Nanobody mutations at the surface of FliS

The starting design is a nanobody (VHH) modelled against helices of its target, the flagellar export chaperone FliS from Pelagibius, using both its CDR loops and its framework.

Starting nanobody: DVQLVESGGGLVQPGGSLRLSCAASGFTFSNYIMGWFRQAPGKEREFIGAITSSGSSSWYAYSEKGRFTISRDNSKNTLYLQMNSLRPEDTAVYYCAAFRLLTSLGRPTLYWGQGTLVTVSS

Target sequence: MTQSYNALSAYKAASKMVSSLGAVVLLYDAMIKEVAEAKTAIEEGRIEDRFNATQKACKILVGLQSHLDFDKGGDVSLMLDQFYHTIFRDLQQVNMKNSAKGCDEIITALSEVRTSWSELAKNEQRTGSADGKPRQAQAAQEPEKPVDISSLTLSI

A model of the two together, with the target as the first chain:
Amino acid sequence: MTQSYNALSAYKAASKMVSSLGAVVLLYDAMIKEVAEAKTAIEEGRIEDRFNATQKACKILVGLQSHLDFDKGGDVSLMLDQFYHTIFRDLQQVNMKNSAKGCDEIITALSEVRTSWSELAKNEQRTGSADGKPRQAQAAQEPEKPVDISSLTLSI
Amino acid sequence: DVQLVESGGGLVQPGGSLRLSCAASGFTFSNYIMGWFRQAPGKEREFIGAITSSGSSSWYAYSEKGRFTISRDNSKNTLYLQMNSLRPEDTAVYYCAAFRLLTSLGRPTLYWGQGTLVTVSS
């Protein structure tokens, strides 16, 4: 249950599943864990451990950002790219200010985006459809310019 | 059916301010990341900023320079964009968007509003 880092290795080694939304959620969980470790290190005066934890979170963040597909993801990829830039800046501020509050703010932002990846999908699945009969959720969307945003295929 | 309806656009002088609203219906508003985009004539649509489902975190395109503020009121199913220090280059159609995710690991997509025109006279 710990180490989403190890969970990713296990998924890649034991499963031939393509990178997916589930893999993204596991990476968010890994980042949240590392920021929580940084917070604990700050509270206990462990500067090297704070730095190591924020560095691990930054590596995951860079991986998420670098695998954005702007051709397929369009405007969603733009939104996520800016989100990851913001988180990166916030992580630098945690180190510069030794800020436990900064850690809490990052954890909150990551947790809410992570939940949005999961909860929307769960709610739509529960519309009483049996056997995965998809409903108007995907068929009803008709924006002026439909956008394919499967840009979040990550291989880490 | 999902609906996003922007309002509050109009003509404003340079240096002025506007507050845009986006009324949402047909989905559980409080579960969605919401965002603002704009498209000027002859240009590609560009990202302005977004806000998490609870409203606790927001982020903006690098180029916004702190002039714009996104907020939401989940009790009213409404998203807001406060725009200050407006310039002629802010003239565009402004769009509200709701970020939609699919559990079947299809493709995340955005639901779009119809847009509201903001004209900054020069």

Numbering is sequential along each chain, not by an antibody scheme. CDR2 hydrogen-bonds to target Glu112, while CDR3 covers target Val76, Met79, Trp117 and Leu120. Framework Arg45 forms a salt bridge with target Asp75. All structures and binding outcomes here come from computation, not experiment. Each variant mutates the parent sequence, the best nanobody so far, and is compared with it.

1. Q: Binder Trp59 hydrogen-bonds to the target's Met79 backbone and lies against its Gln82, Phe83 and Thr86. Binder Arg107 pairs with target Asp148, while Leu105 has no lasting partner. What does p.Trp59Tyr/p.Leu105Ile/p.Arg107Thr do? A: The modelled interface deteriorates sharply, and no reliable pose emerges. A smaller aromatic ring and a lost charge could both contribute.

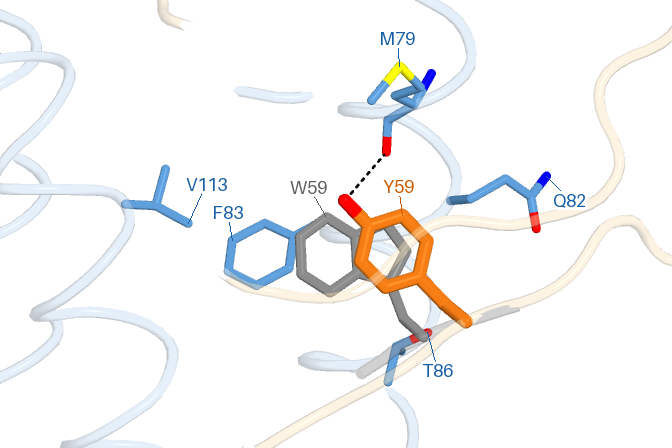
The p.Trp59Tyr site, with the old side chain gray, the new one orange, and target Met79, Gln82, Phe83 and Thr86 blue. Throughout, dashed lines are the polar contacts of just the one model drawn; some don't hold up in repeat predictions, and the text doesn't count them.

2. Q: Binder Ile33 touches target Val113, Ala50 meets target Met79, and Leu101 covers target Ser116 and Leu120. How does p.Ile33Gln/p.Ala50Thr/p.Leu101Asp fare? A: It is a much poorer predicted binder and cannot be placed with confidence. Polar groups probably suit these largely nonpolar contacts badly.

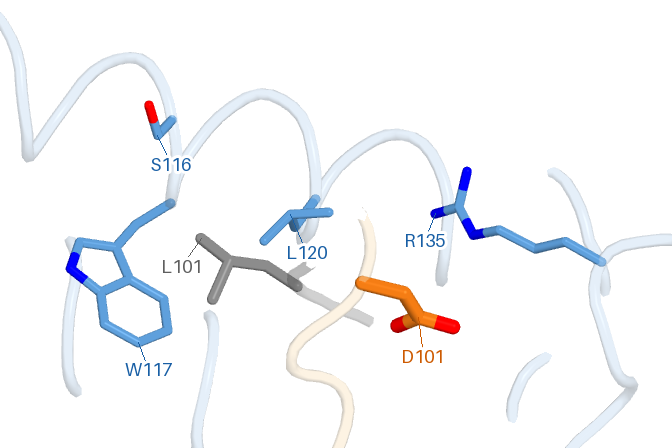
Mutation p.Leu101Asp with target Ser116, Trp117 and Leu120.

3. Q: In CDR2, Thr52 and Ser54 both hydrogen-bond to target Glu112. What follows from p.Thr52Ile/p.Ser54Phe? A: The pair is predicted to be severely damaging, leaving the pose uncertain. Replacing hydroxyls with bulky hydrocarbon likely deprives the carboxylate of partners and crowds it.

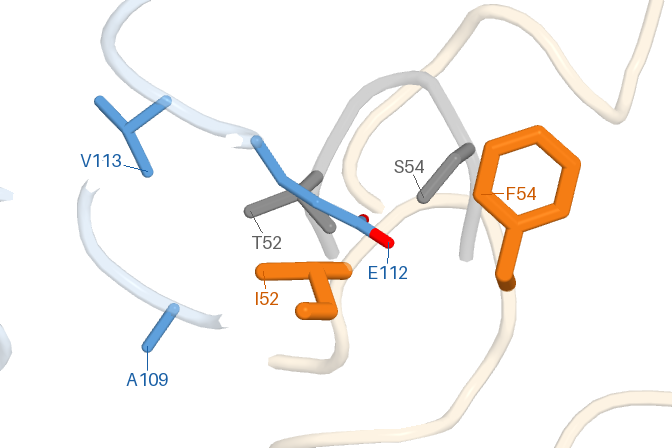
Mutations p.Thr52Ile/p.Ser54Phe with target Ala109, Glu112 and Val113.

4. Q: Binder Ser56 hydrogen-bonds to target Glu112, Arg100 grazes target Leu120, and Leu102 makes no consistent contact. What about p.Ser56Asp/p.Arg100Asn/p.Leu102Val? A: The modelled interface deteriorates greatly, with no dependable pose. Repulsion between the new aspartate and target Glu112 is one plausible cause.

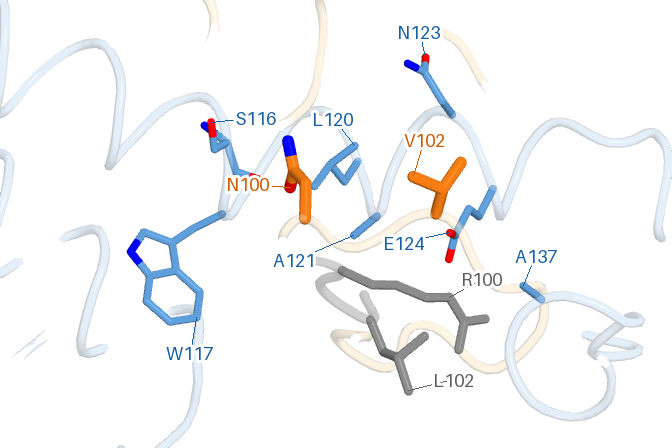
Mutations p.Arg100Asn/p.Leu102Val overlaid on the parent's pose, with target Trp117, Leu120 and Glu124.

5. Q: In CDR1, Tyr32 lacks a stable contact and Ile33 touches target Val113. In CDR3, Leu110 rests on target Asp75 and Val76. How does p.Tyr32Phe/p.Ile33Leu/p.Leu110Ala compare? A: It is a far better predicted binder and becomes the parent sequence. The pose shifts, bringing Leu33 against target Ser116 and Trp59 against target Val113. Phe32 stays unengaged, and Ala110 only brushes target Val76. Reseating may explain the gain, but no single mutation can be credited.

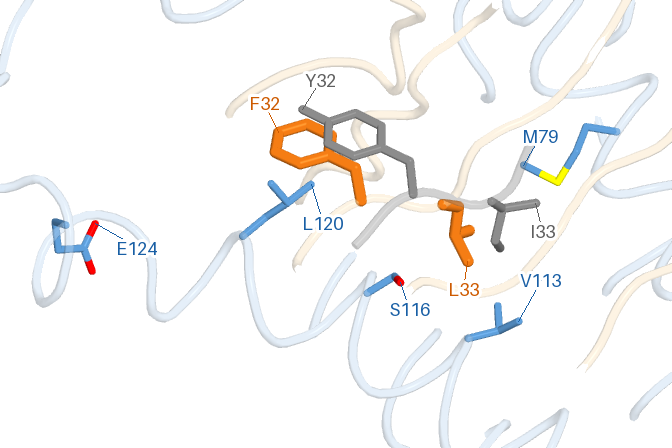
Mutations p.Tyr32Phe/p.Ile33Leu with target Met79, Val113 and Ser116.

6. Q: Binder Ser54 hydrogen-bonds to target Glu112, Arg100 skims target Leu120, and Leu101 contacts target Ser116 and Trp117. What does p.Ser54Ala/p.Arg100Gly/p.Leu101Ser bring? A: The modelled interface improves, and all three mutations are carried forward. Ala54 keeps the backbone bond to target Glu112, Gly100 makes one to target Asn123, and Ser101 makes little contact. Smaller residues may let CDR3 settle, as Leu102 now reaches target Glu124 and Arg107 meets target Lys72.

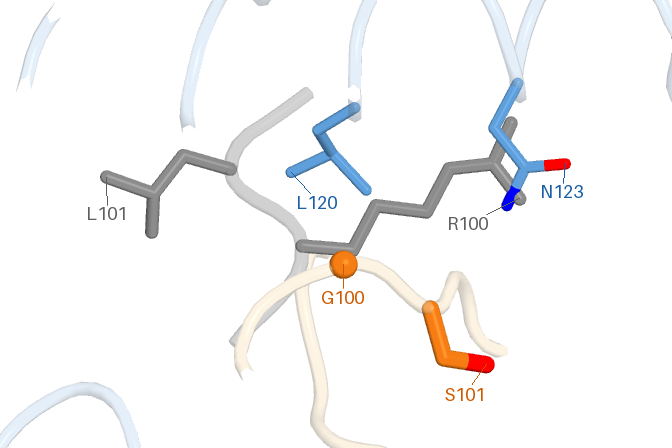
Mutations p.Arg100Gly/p.Leu101Ser with target Leu120 and Asn123, the parent overlaid on the new pose.

7. Q: Binder Phe32 now touches target Glu119, Trp59 bonds to the target's Met79 backbone, and Gly100 bonds to target Asn123. What happens with p.Phe32Ser/p.Trp59Met/p.Gly100Thr? A: The result is a far poorer predicted binder. Met59 still contacts target Gln82 and Phe83, but Ser32 and Thr100 scarcely reach FliS. The lost hydrogen bonds probably matter, and methionine has no donor to replace the indole NH.

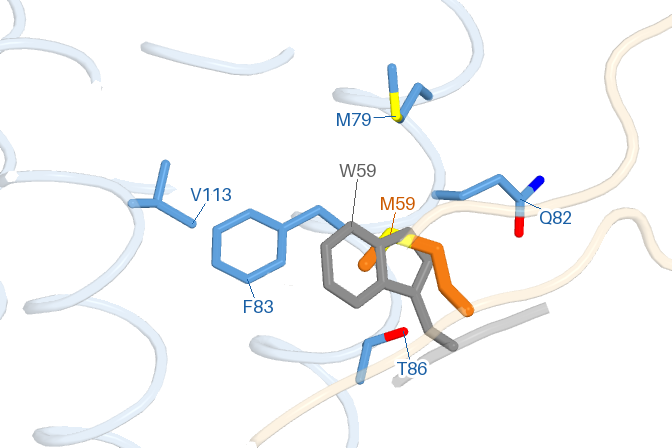
Mutation p.Trp59Met with target Met79, Gln82 and Phe83.

8. Q: Binder Leu33 lies against target Met79 and makes a backbone bond to target Ser116. Ser101 and Tyr111 graze target Leu120 and Asn123, respectively. How does p.Leu33Glu/p.Ser101Thr/p.Tyr111Arg fare? A: It is predicted to be highly damaging. Glu33 hydrogen-bonds to target Ser116, Thr101 stays marginal, Arg111 finds no steady partner, and Pro108 leaves target Trp117. A charge near nonpolar target Met79 may cost more than the hydrogen bond returns.

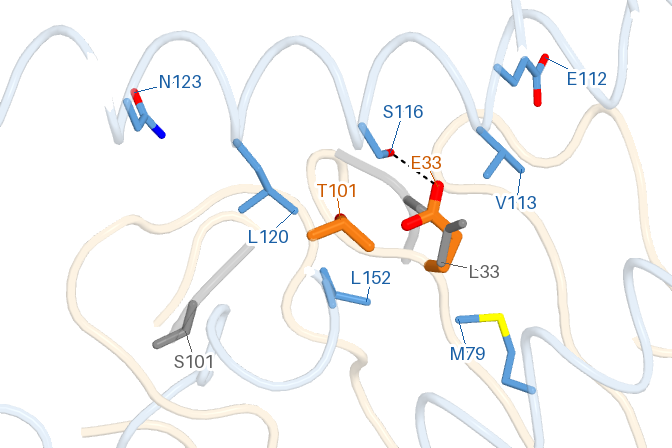
Mutations p.Leu33Glu/p.Ser101Thr with target Met79, Ser116 and Leu120.

9. Q: Binder Phe99 covers target Val76, Met79, Ser116, Trp117 and Leu120, while Leu102 meets target Leu21, Leu120 and Glu124. What does p.Phe99His/p.Leu102Glu do? A: It is predicted to be tolerated without gain, so the parent sequence stays. Glu102 disengages, while His99 keeps target Trp117 and Leu120 and hydrogen-bonds to target Ser116. New backbone bonds from binder Asn31 and Gly55 may help offset the lost packing.

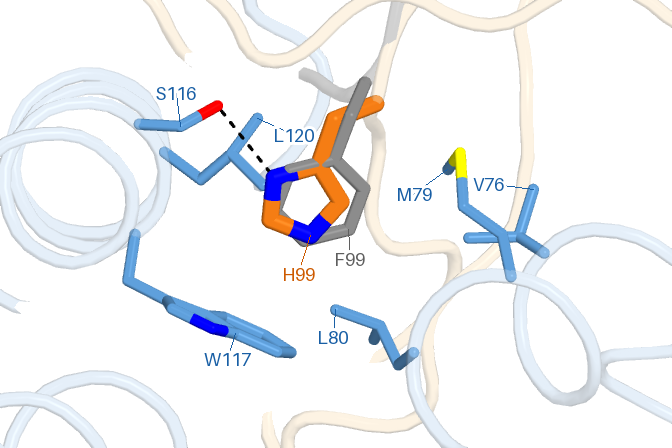
Mutation p.Phe99His with target Val76, Ser116, Trp117 and Leu120.

10. Q: Binder Ser56 bonds to target Glu112, Leu102 contacts target Leu21, Leu120 and Glu124, and Arg107 lies against the like-charged target Lys72. What follows from p.Ser56Asn/p.Leu102Phe/p.Arg107Leu? A: The modelled interface deteriorates severely, and no trustworthy pose remains. Any relief of repulsion seems outweighed, perhaps by disturbed CDR2 bonding or added bulk in CDR3.

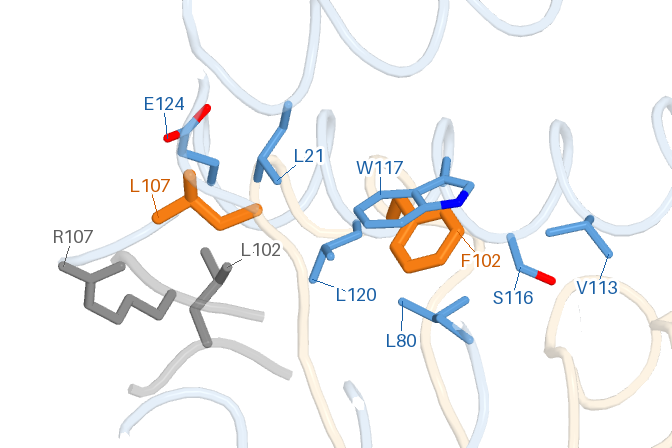
Mutations p.Leu102Phe/p.Arg107Leu overlaid on the parent's pose, with target Leu21, Trp117, Leu120 and Glu124.

11. Q: Binder Phe99 occupies the patch around target Val76 and Trp117, and Ala110 hardly reaches target Val76. How does p.Phe99Met/p.Ala110Leu compare? A: It is predicted to be advantageous and becomes the parent sequence. Met99 exchanges target Met79 for Leu80, and the restored Leu110 regains target Asp75 and Val76. Binder Gly55 adds a backbone bond to target Glu112. Flexible methionine and larger leucine plausibly fit this surface more closely together.

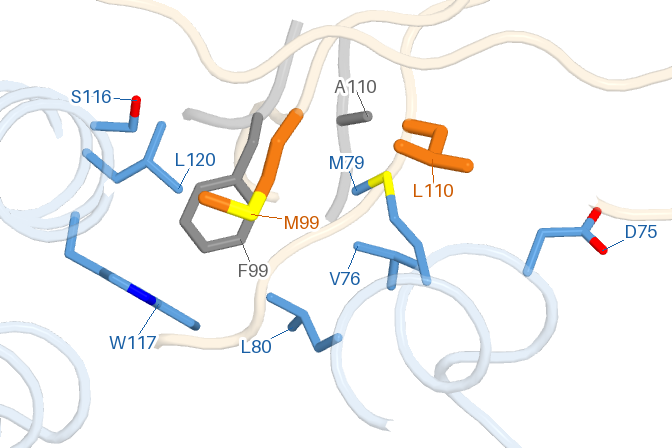
Mutations p.Phe99Met/p.Ala110Leu with target Asp75, Val76, Leu80 and Trp117.

12. Q: Binder Gly35 brushes target Met79, and Arg107 rests on target Lys72. What about p.Gly35Ile/p.Arg107Met? A: This is a much poorer predicted binder. Ile35 packs against target Met79, but Met107 disengages and binder Asn31 loses its contacts with target Thr115, Ser116 and Glu119 through lost packing and hydrogen bonds. The added bulk may lever CDR1 out of position.

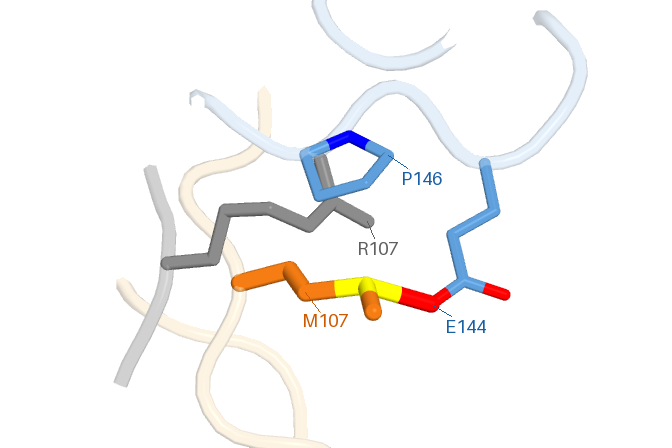
Mutation p.Arg107Met with target Glu144 and Pro146, the parent overlaid on the new pose.

13. Q: Binder Asn31 touches target Thr115 and hydrogen-bonds to target Ser116 and Glu119. Gly100 skims target Leu120, and Arg107 meets target Lys72. What does p.Asn31Ile/p.Gly100Glu/p.Arg107Lys bring? A: The modelled interface deteriorates. Ile31 keeps its backbone bond but loses the bond to target Glu119, and Glu100 adds little. Lys107 forms a salt bridge with target Asp69, apparently too little compensation with target Lys72 close by.

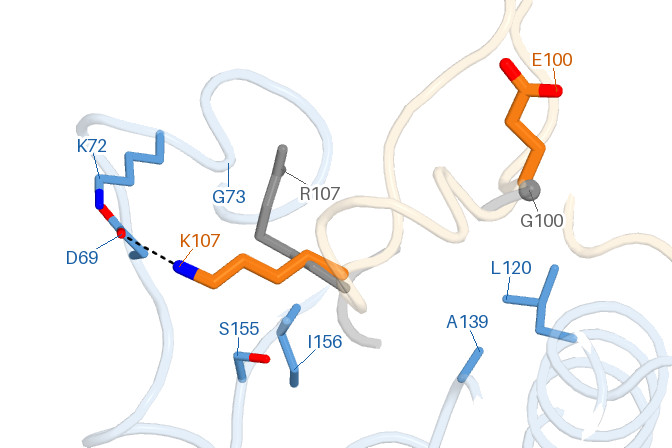
Mutations p.Gly100Glu/p.Arg107Lys with target Asp69, Lys72 and Leu120.

14. Q: Binder Phe32 lies against target Glu119, and Ser104 grazes target Arg135. How does p.Phe32Asn/p.Ser104Thr fare? A: The modelled interface holds about level, and the parent sequence is retained. Both new residues touch FliS only lightly. Added packing by binder Met99 and Leu102 may make up for the missing ring.

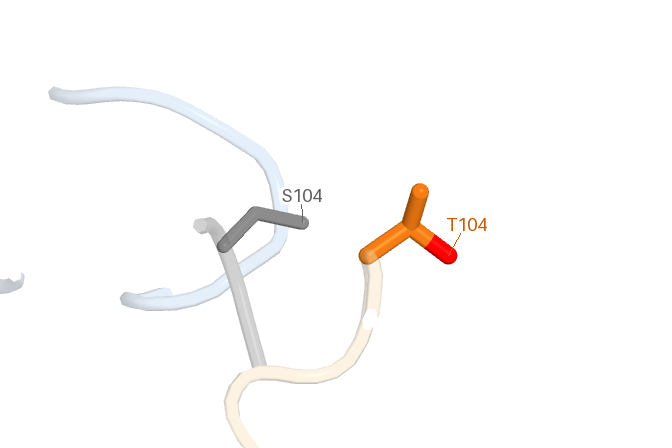
Mutation p.Ser104Thr, the parent overlaid on the new pose, with no target residue near enough to draw.

15. Q: Binder Ser104 just reaches target Arg135, while Leu110 covers target Asp75 and Val76. What happens with p.Ser104Ala/p.Leu110Ala? A: A poorer predicted binder results. Ala104 has no stable partner, and Ala110 merely brushes target Val76. Lost leucine packing is the likely cost, although variant 5 gains with Ala110 alongside different mutations.

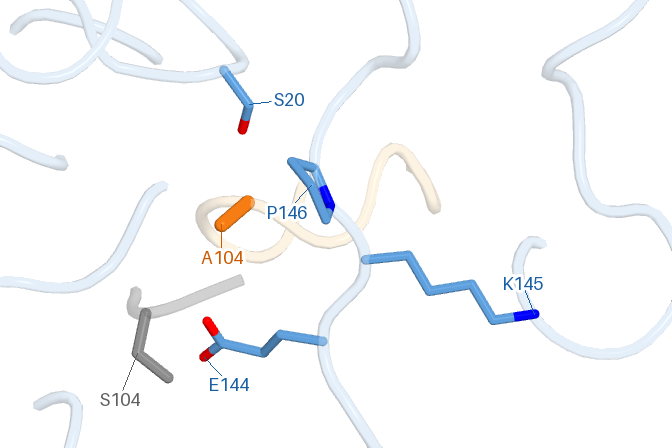
Mutation p.Ser104Ala with target Ser20, Glu144, Lys145 and Pro146, the parent overlaid on the new pose.

16. Q: Binder Ser56 bonds to target Glu112 through backbone and side chain, and Gly100 skims target Leu120. What does p.Ser56Arg/p.Gly100Leu do? A: It is predicted to be tolerated, with little net change, and is not carried forward. Arg56 keeps the backbone bond and forms a salt bridge with target Glu112, while Leu100 stays peripheral. That gain may be cancelled as binder Asn31 loses its bond to target Glu119.

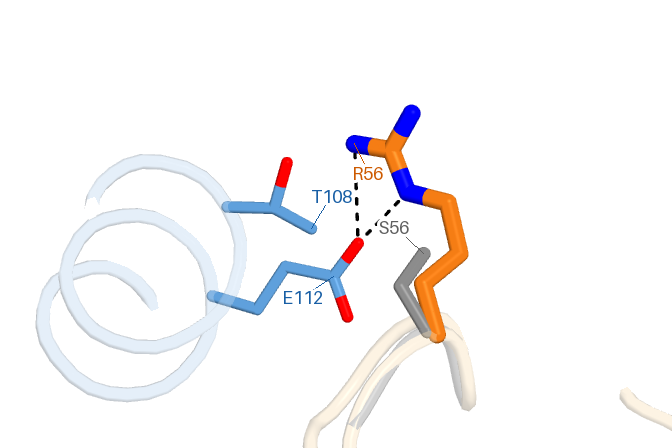
Mutation p.Ser56Arg with target Thr108 and Glu112, the parent overlaid on the new pose.

17. Q: Binder Asn31 bonds to target Ser116 and Glu119, Met99 nestles among target Val76, Leu80, Trp117 and Leu120, and Ser104 grazes target Arg135. What follows from p.Asn31His/p.Met99Tyr/p.Ser104Gln? A: The modelled interface deteriorates greatly. The nanobody adopts a different pose, with His31 and Gln104 unengaged and Tyr99 against target Val76 and Met79. Since phenylalanine and histidine both fit at 99, the tyrosine hydroxyl or the loss of Asn31 is a likelier cause than the ring.

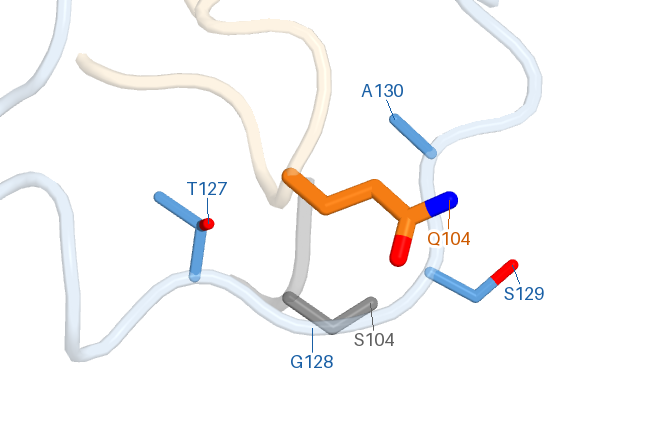
Mutation p.Ser104Gln with target Thr127 to Ala130, the parent overlaid on the new pose.

18. Q: Binder Ser101 and Ser104 lightly touch target Leu120 and Arg135, respectively, and Arg107 rests on target Lys72. How does p.Ser101Met/p.Ser104Val/p.Arg107Asn compare? A: The combination is predicted to be damaging. Met101 gains target Asn123, but Val104 has no lasting contact and Asn107 scarcely reaches target Lys72. The shorter side chain at 107 may contribute, as may packing lost by binder Phe47 and Thr52.

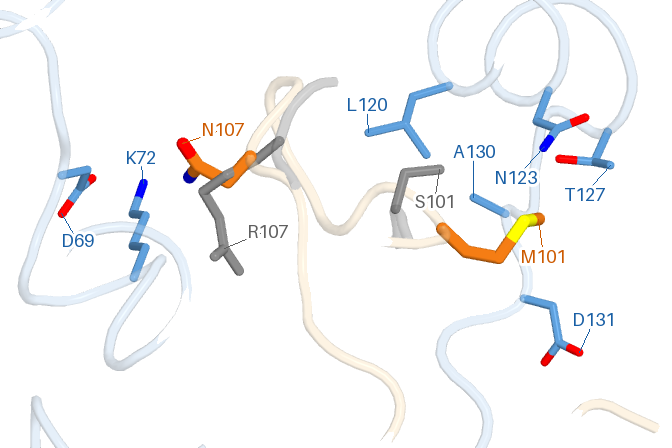
Mutations p.Ser101Met/p.Arg107Asn with target Asp69, Lys72 and Asn123, the parent overlaid on the new pose.

The best design overall is variant 11, a far better predicted binder than the start, with a confidently modelled interface. It carries p.Tyr32Phe/p.Ile33Leu/p.Ser54Ala/p.Phe99Met/p.Arg100Gly/p.Leu101Ser.

Final nanobody: DVQLVESGGGLVQPGGSLRLSCAASGFTFSNFLMGWFRQAPGKEREFIGAITSAGSSSWYAYSEKGRFTISRDNSKNTLYLQMNSLRPEDTAVYYCAAMGSLTSLGRPTLYWGQGTLVTVSS

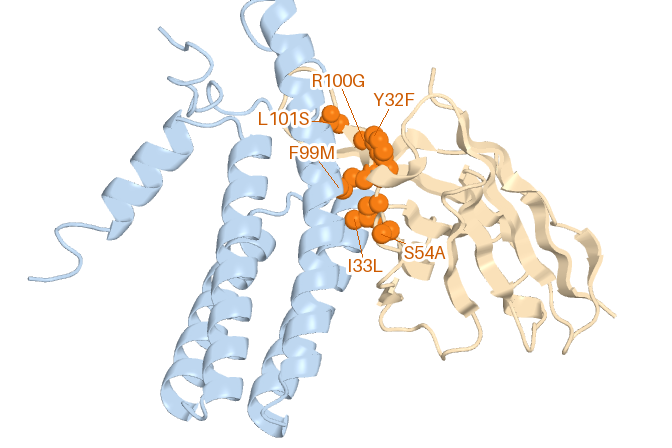
The final complex, with FliS pale blue, the nanobody pale orange, and side chains that differ from the start as orange spheres.

The predictions favor a nonpolar core edged by hydrogen bonds. Binder Leu33, Met99, Pro108 and Leu110 cover the target surface formed by Val76, Met79, Leu80, Val113, Trp117 and Leu120. Binder Trp59 supplies a broad ring and a donor for the target's Met79 backbone, while framework Phe37, Arg45 and Trp112 surround target Asp75. Binder residues 52 to 56 offer backbone and hydroxyl donors to target Glu112, with arginine tolerated at 56, and polar Asn31 secures target Ser116 and Glu119. Small residues serve well at binder positions 100 and 101.

The predictions disfavor variants with acidic residues at binder positions 33 or 56, hydrophobic bulk at 35 or at 52 and 54, or replacements of Asn31, Trp59 or Arg107. These mutations always come with others, so each is a caution rather than an isolated effect.